Researcher: The target is 2-oxo-4-hydroxy-4-carboxy-5-ureidoimidazoline decarboxylase from Microctonus, or possibly one domain of it: MASRQLLTIEEVNALKVEDFELLFRNIIECCPEAAQEIGLKRPFNTIVEFEKSFHNYIDNLDDIAAKEILLKKHPQLTGKISEDKISEESQNEQKSAGINSLNEEYKHNLKNLNKEYEMKFAFPFVICVRENTITTIIKEIQRRLMNNRTIELNNAIDEVKKICSLRLNDLVL

The starting design is a 78-residue minibinder: MDPEARAMVEEIRRLYRIVNEAYRRGESSPEIERALEEMYRLARRLYRRVPGNDPEADSLLEKSMLLVIFYEARVASQ

Predicted structure:
């Protein structure tokens, strides 16, 4: 299909509970409980309201440990993709950025930076790859390595929100 | 993923290809409608068996459910 057909907000509101949970299970990466909770808040009047409900779910994780758990569910940007470990949404996003076709030098560099990042912060590097090139991703991980943990947690959560918004726009008008 | 879930994934994938091709061409028949219904039934069974965090299953379930919704919406508009 040349253009993707999208759900209207009325169609979202009319979904059976199980069907809603199935469709939106991975708007927040590997967090199907978000879709379960958000589905109970239907009806939504607009796509903006629906999108905000996902962002609010993330913000309402008041426990730093809960936010870190959410971040840990996101795959590393390693240049290698295991289909068994990475959602199709994450695979498509990395393919769009050209991460899976990198030469070995870039793959090695990216792997080392991811390792350094995770050693420092205890959660993986998360970035909205659709909004970035491989060059900017490498520069951004190097820049964000300089942050303290509190600042970097907030940056990582902001990137999760961007990812959620783009995934939602892939499904709903 | 266990072998029974794997078998459901393969059958859903097969049915998806059939129904999606027919949908793209604007075609319908009792045979396509049976395939659509079987795909939906298997998708719900697979979801109940492997709820969340299995990337292959999750992606296939999403595509299958969207196809069901759009196919039925087109029929309802006729």
């Amino acid at each position: 299909m040349a253009s993707r057909q999208l759900l209207t907000i009325e169609e979202v509101n009319a979904l059976k509970v199980e069907d809603f949970e199935l469709l939106f299970r991975n708007i927040i990466e590997c967090c199907p409980e978000a879709a379960q909770e958000i589905g109970l808040k239907r009806p939504f009047n607009t796509i903006v309201e629906f999108e905000k409900s996902f962002h609010n779910y993330i913000d309402n994780l008041d426990d730093i440990a809960a936010k870190e758990i959410l971040l840990k569910k996101h795959p590393q940007l390693t240049g290698k993709i295991s289909e068994d470990k990475i959602s199709e949404e994450s695979q498509n996003e990395q393919k769009s950025a050209g991460i899976n076709s990198l030469n070995e030098e870039y793959k090695h560099n990216l792997k080392n930076l991811n390792k350094e990042y995770e050693m420092k912060f205890a959660f993986p590097f998360v970035i909205c790859v659709r909004e970035n090139t491989i060059t900017t991703i490498i520069k951004e991980i190097q820049r964000r390595l300089m942050n303290n943990r509190t600042i970097e947690l907030n940056n990582a959560i902001d990137e999760v929100k961007k990812i959620c918004s783009l995934r939602l726009n892939d499904l709903v008008l | 993923m266990d072998p029974e879930a794997r078998a459901m994934v393969e059958e859903i994938r097969r049915l998806y290809r059939i129904v999606n091709e027919a949908y793209r061409r604007g075609e319908s028949s009792p045979e396509i409608e049976r395939a659509l219904e079987e795909m939906y039934r298997l998708a719900r069974r697979l979801y109940r068996r492997v709820p969340g965090n299995d990337p292959e299953a999750d992606s296939l379930l999403e595509k299958s459910m969207l196809l069901v919704i759009f196919y039925e919406a087109r029929v309802a508009s006729q």

Where does it sit?

Modeller: Every structure and outcome here comes from prediction, and none from measurement. The binder's second and third helices lie against target Leu7, Leu15, Leu22 and Leu23. Around these leucines are the acidic Glu18 and Asp19, the basic Arg4 and Arg25, and a stretch carrying Glu88 and Glu89.

Researcher: Binder Phe70, in helix 3, rests against target Gln5, Leu6 and Leu7. Is p.Phe70Gln a neutral change for binding?

Modeller: No, it is predicted to be detrimental. The variant has no reliable placement on the target, so there are no new contacts to describe. A polar amide is probably a poor partner for those leucines.

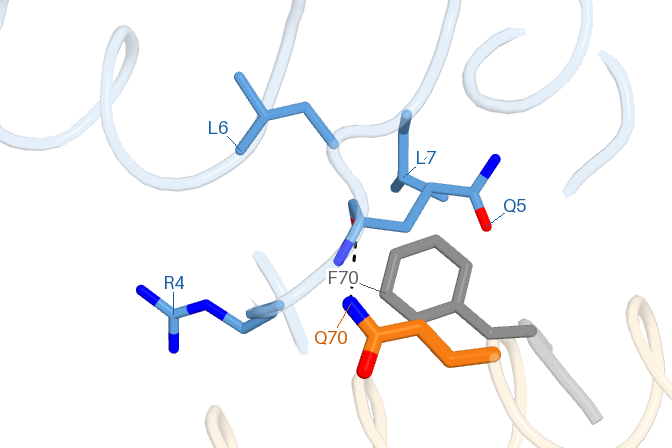
Binder p.Phe70Gln beside target Arg4, Gln5, Leu6 and Leu7, with the old side chain in gray, the new one in orange and target residues in blue. Throughout, dashed lines are the polar contacts of just the one model drawn; the text counts only contacts that most of the models share.

Researcher: Binder Tyr47, in helix 2, lies against target Glu18 and Leu22. Is p.Tyr47Pro bad news?

Modeller: Yes, predicted binding is far worse, with no dependable pose. Proline removes the broad ring and lacks the backbone NH that a helix needs, so both packing and helix shape may suffer.

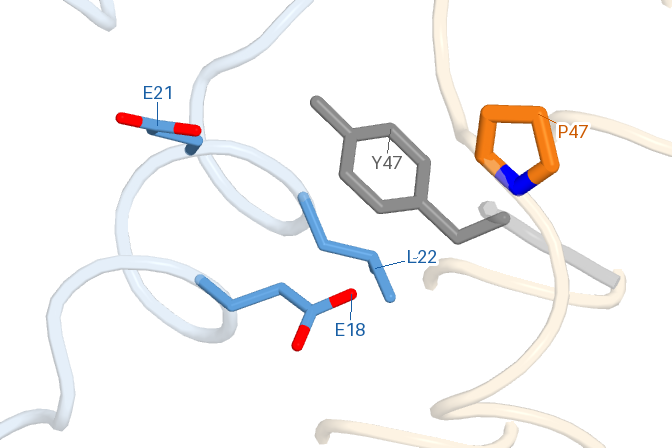
Binder p.Tyr47Pro, laid onto the earlier design's pose, near target Glu18, Glu21 and Leu22.

Researcher: Binder Leu66, in helix 3, contacts target Leu7 and Leu23. Would the p.Leu66Ala variant be preferred over the running best?

Modeller: No, the starting design is predicted to bind better. Ala66 only grazes target Leu23 and Leu171. Binder Pro51 gains a backbone hydrogen bond to target Arg25, but binder Tyr23 and Ser59 lose their hydrogen bonds to target Gln5 and Glu88. A methyl group seems too small to fill this space, which may let the binder shift.

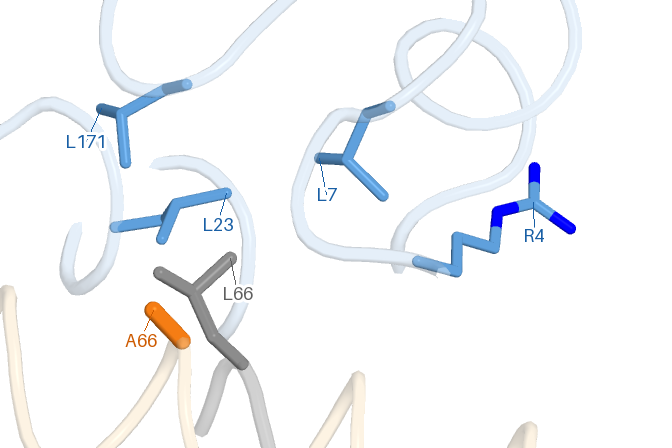
Binder p.Leu66Ala with target Arg4, Leu7, Leu23 and Leu171.

Researcher: Back at binder Phe70, on the target's Gln5 to Leu7 stretch, does p.Phe70Met leave binding unchanged?

Modeller: No, it weakens predicted binding, and the pose is uncertain. Methionine is nonpolar, so that property alone appears insufficient. Its slender, flexible chain may fit this loop less well than the ring does.

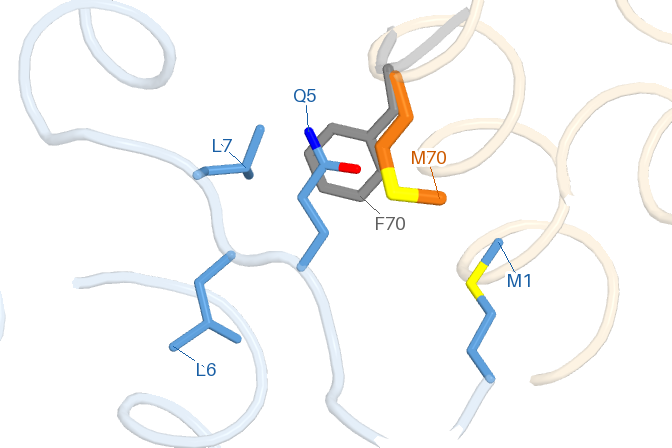
Binder p.Phe70Met, laid onto the earlier design's pose, near target Met1, Gln5, Leu6 and Leu7.

Researcher: Does p.Phe70Glu, replacing the same ring against the same loop, spell trouble?

Modeller: Yes, the prediction is far worse, again without a trustworthy pose. Although target Arg4 is nearby, a carboxylate would have to shed water to sit beside Leu6 and Leu7, which is probably costly.

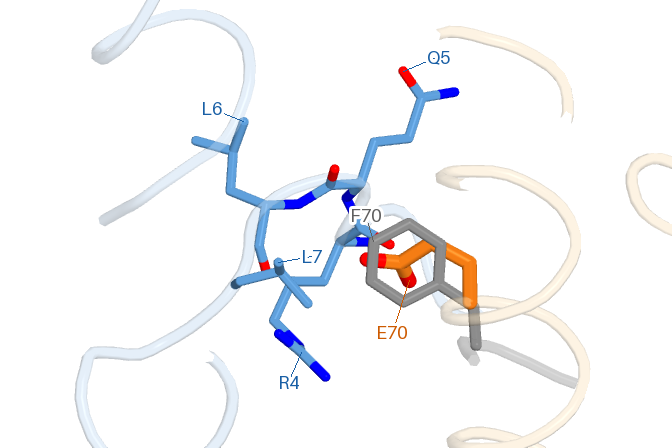
Binder p.Phe70Glu with target Arg4, Gln5, Leu6 and Leu7.

Researcher: Binder Arg48, in helix 2, forms a salt bridge with target Glu18. Would p.Arg48Met engage the target better than the running best?

Modeller: No, the running best is predicted to bind far better, and the variant finds no convincing placement. Methionine keeps much of the length but none of the charge, which suggests that positive charge matters near this acidic part of the target.

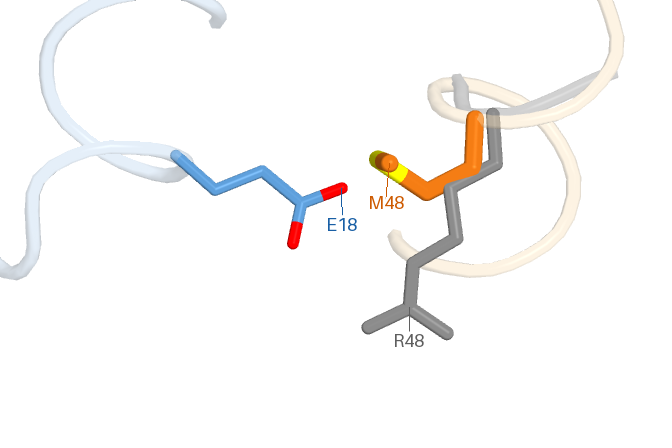
Binder p.Arg48Met, laid onto the earlier design's pose, near target Glu18.

Researcher: Binder Glu62, in helix 3, makes a salt bridge with target Arg4, touches Leu171 and sits close to the like-charged Glu89. Is p.Glu62Arg neutral?

Modeller: No, it is predicted to be beneficial, and it becomes the running best. Arg62 forms salt bridges with target Glu88 and Glu89. Binder Arg44 also gains a bridge to target Asp19, and binder Pro55 meets target Asp84. Turning repulsion from the acidic stretch into attraction apparently outweighs losing the pairing with Arg4.

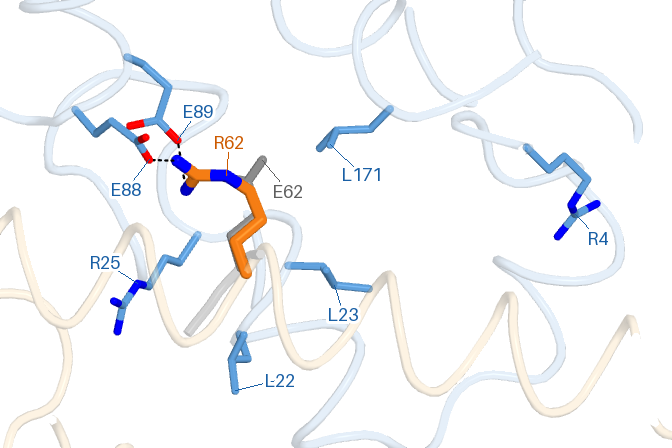
Binder p.Glu62Arg among target Arg4, Leu22, Leu23, Arg25, Glu88, Glu89 and Leu171.

Researcher: With Arg62 carried forward, binder Leu66 still contacts target Leu7 and Leu23. Is p.Leu66His bad news?

Modeller: Yes, modelled binding is far worse. His66 lies against target Leu23 and Leu171 but no longer Leu7. Binder Arg62 loses its bridge to target Glu88, while binder Tyr47 gains a hydrogen bond to target Glu21. In this setting, the polar ring may sit among the leucines without a partner to compensate.

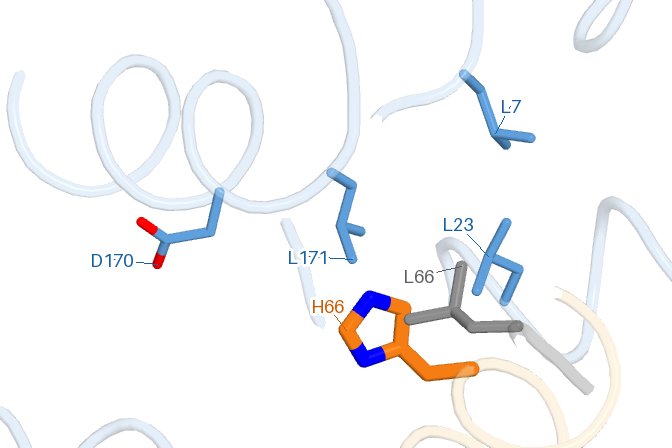
Binder p.Leu66His with target Leu7, Leu23, Asp170 and Leu171.

Researcher: Binder Tyr47 now rests on target Leu22 and Arg25. Would p.Tyr47Met be preferred over the running best?

Modeller: No, the running best is expected to bind far better. Met47 contacts target Glu18 and Leu22, leaving Arg25. Binder Tyr40 and Pro55 lose their packing against target Asp19 and Asp84, and binder Lys63 replaces Arg62 as the partner of target Glu88. Since methionine suits helices, the results at position 47 suggest that tyrosine's broad side chain itself matters.

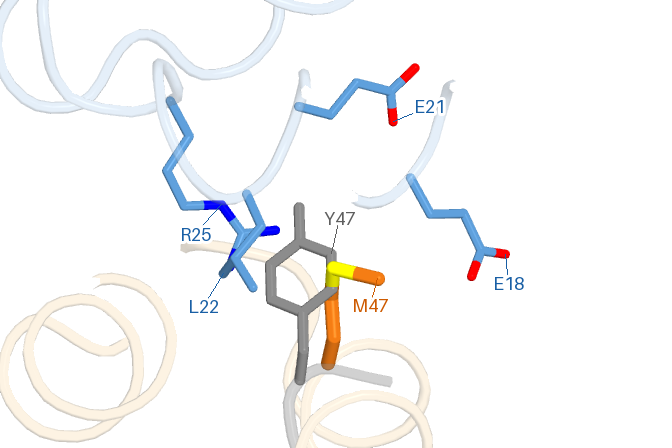
Binder p.Tyr47Met with target Glu18, Glu21, Leu22 and Arg25.

Researcher: In the running best, binder Phe70 lies against target Arg4, Gln5 and Leu6. Is p.Phe70Leu a neutral change?

Modeller: No, it improves predicted binding, so Leu70 joins Arg62 in the running best. Leu70 keeps those contacts and also reaches target Leu7. Binder Tyr23 gains hydrogen bonds with target Ser3 and the backbone of Arg4, although binder Arg62 lets go of target Glu88 and binder Leu66 of target Leu23. Leucine's compact, forked end may seat the loop better. Methionine was substituted before Arg62 was present, so that comparison is imperfect.

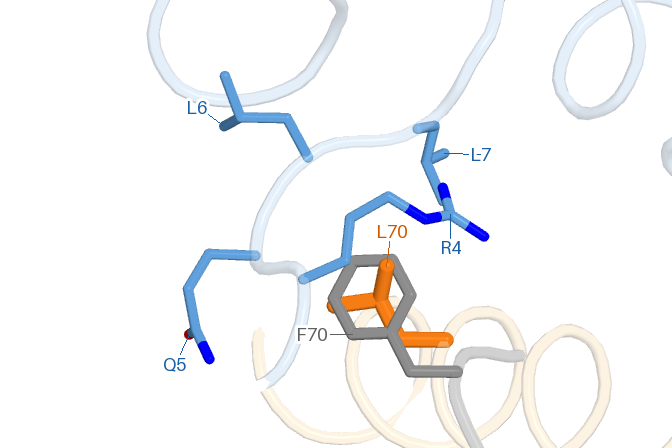
Binder p.Phe70Leu with target Arg4, Gln5, Leu6 and Leu7.

Researcher: Binder Ala43, in helix 2, only brushes target Leu22. Does p.Ala43Val hurt?

Modeller: No, it helps in the prediction, and Val43 is carried forward too. It makes the same marginal contact with target Leu22, so the contacts do not explain the gain. The extra bulk might firm up the binder's own packing, but that is conjecture.

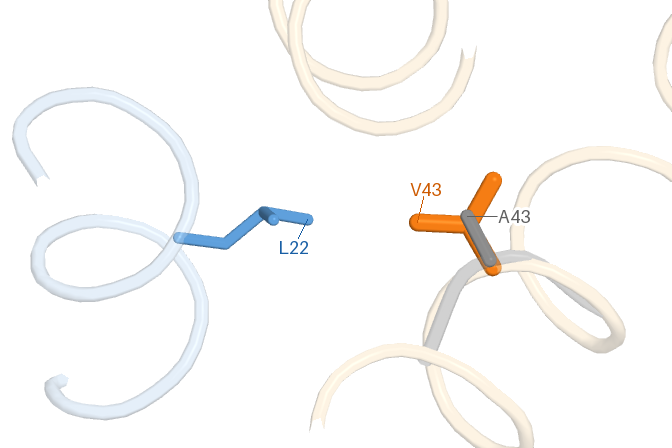
Binder p.Ala43Val near target Leu22.

Researcher: Binder Leu66 now rests on target Leu7. With Val43 and Leu70 present, would p.Leu66His be preferred over the running best?

Modeller: No, neither is predicted to bind appreciably better, so Leu66 stays. His66 contacts target Leu7, Leu23 and Leu171 and hydrogen-bonds to the backbone of Gln5, while binder Arg62 loses contact with target Leu23. Keeping Leu7 and finding a polar partner may be why this previously damaging mutation is now tolerated. We cannot tell whether Val43, Leu70 or both make that possible.

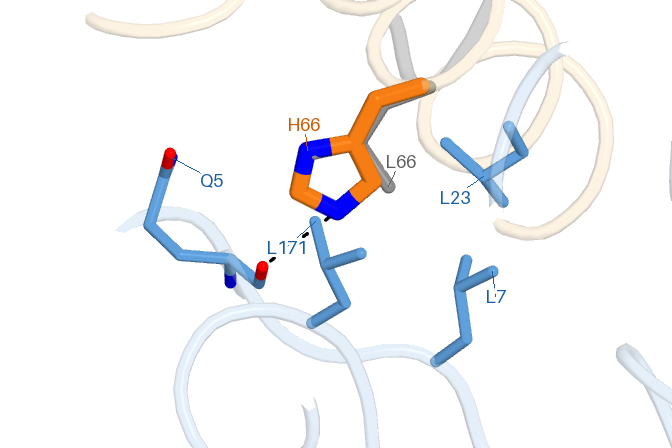
Binder p.Leu66His with target Gln5, Leu7, Leu23 and Leu171.

Researcher: Binder Met65, in helix 3, sits against target Asp19 and Leu22. Is p.Met65Leu neutral?

Modeller: Yes, it is predicted to be about neutral, and Met65 is retained. Leu65 touches the same residues, though binder Pro55 loses contact with target Lys85. Either nonpolar side chain seems able to cover this patch.

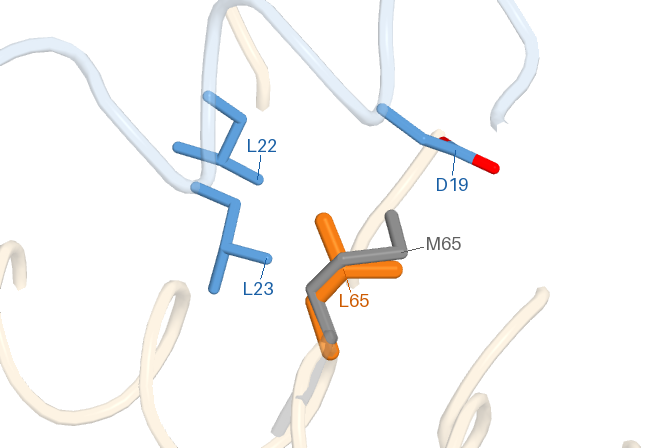
Binder p.Met65Leu with target Asp19, Leu22 and Leu23.

Researcher: Binder Val50, in the loop after helix 2, just skims target Arg25. Is p.Val50Ile bad news?

Modeller: No, the prediction is neither good nor bad, and Val50 stays. Ile50 makes no consistent contact with the target. The position probably lies too far out for an added carbon to matter.

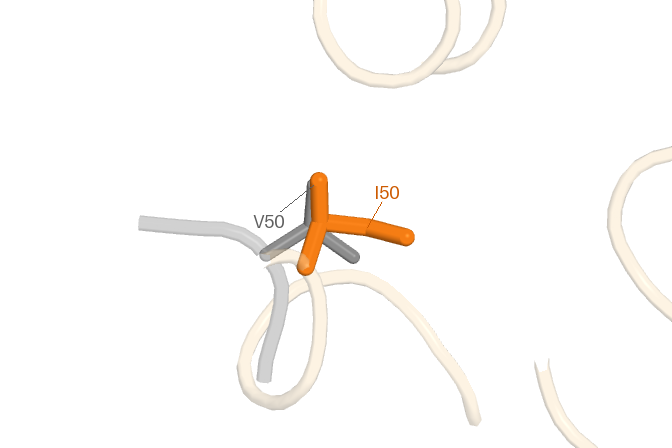
Binder p.Val50Ile, with no target residue close enough to be drawn.

Researcher: Binder Ser59, in helix 3, touches target Glu88 and hydrogen-bonds to it. Would p.Ser59Gly be favored over the running best?

Modeller: No, their predicted binding is about the same, so Ser59 remains. Gly59 loses the hydrogen bond and hardly reaches Glu88. That bond seems to add little, perhaps because water can serve the glutamate equally well.

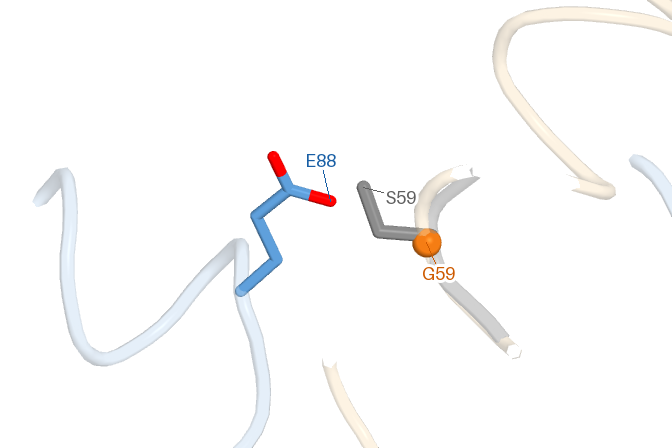
Binder p.Ser59Gly near target Glu88.

Researcher: Binder Leu70 lies along the target loop from Arg4 to Leu7. Is p.Leu70Ile a neutral change?

Modeller: No, it is detrimental in the prediction, so Leu70 stays. Ile70 contacts only target Gln5. Binder Tyr23 and Arg74 lose hydrogen bonds to target Ser3, and Arg74 turns to target Glu11 and the backbone of Leu6. Isoleucine has leucine's atoms but branches closer to the backbone, so shape is the likely cause.

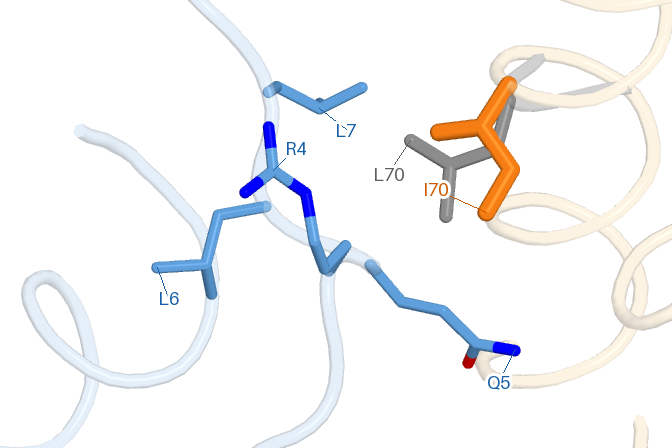
Binder p.Leu70Ile with target Arg4, Gln5, Leu6 and Leu7.

Researcher: Which design is best overall?

Modeller: The one carrying p.Ala43Val, p.Glu62Arg and p.Phe70Leu. It is predicted to bind far better than the start, with a confidently modelled interface. Its sequence is: MDPEARAMVEEIRRLYRIVNEAYRRGESSPEIERALEEMYRLVRRLYRRVPGNDPEADSLLRKSMLLVILYEARVASQ

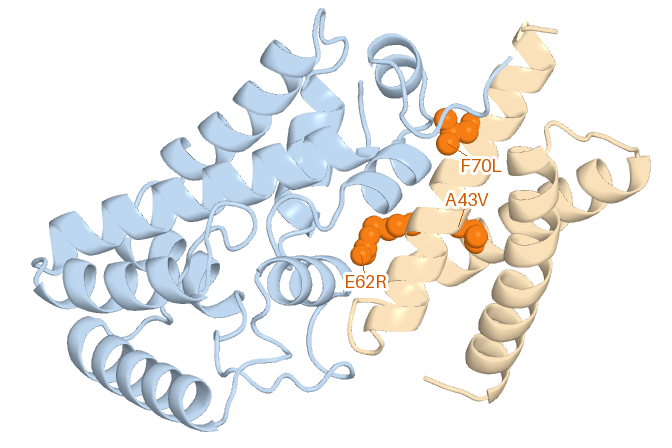
The whole final complex, with the target pale blue, the binder pale orange and the side chains that differ from the start as orange spheres.

Researcher: What does this target want from a binder?

Modeller: The predictions favor a nonpolar face on helix 3, where binder Leu61, Met65, Leu66, Ile69 and Leu70 cover target leucines. Position 70 does best with leucine, while binder Tyr23 and Arg74 hydrogen-bond to the same target loop. Position 66 seems to need bulk, with leucine the safer choice, and position 65 accepts methionine or leucine. On helix 2, they favor tyrosine at 47 against target Leu22, and valine over alanine at 43.

Around that face, they favor arginine at 62, facing target Glu89, and at 48, although Arg48's bridge to target Glu18 is not evident in the final model. There, binder Arg44 pairs with target Glu18 and Asp19, and binder Asp58 with target Arg25, but neither was varied. Positions 50 and 59 tolerate the small changes tried.

The predictions argue against glutamate at 62, methionine at 48, proline or methionine at 47, and alanine at 66, where histidine also depends heavily on the rest of the design. At 70, avoid glutamine and glutamate, and also methionine and isoleucine, which are nonpolar but appear to be the wrong shape.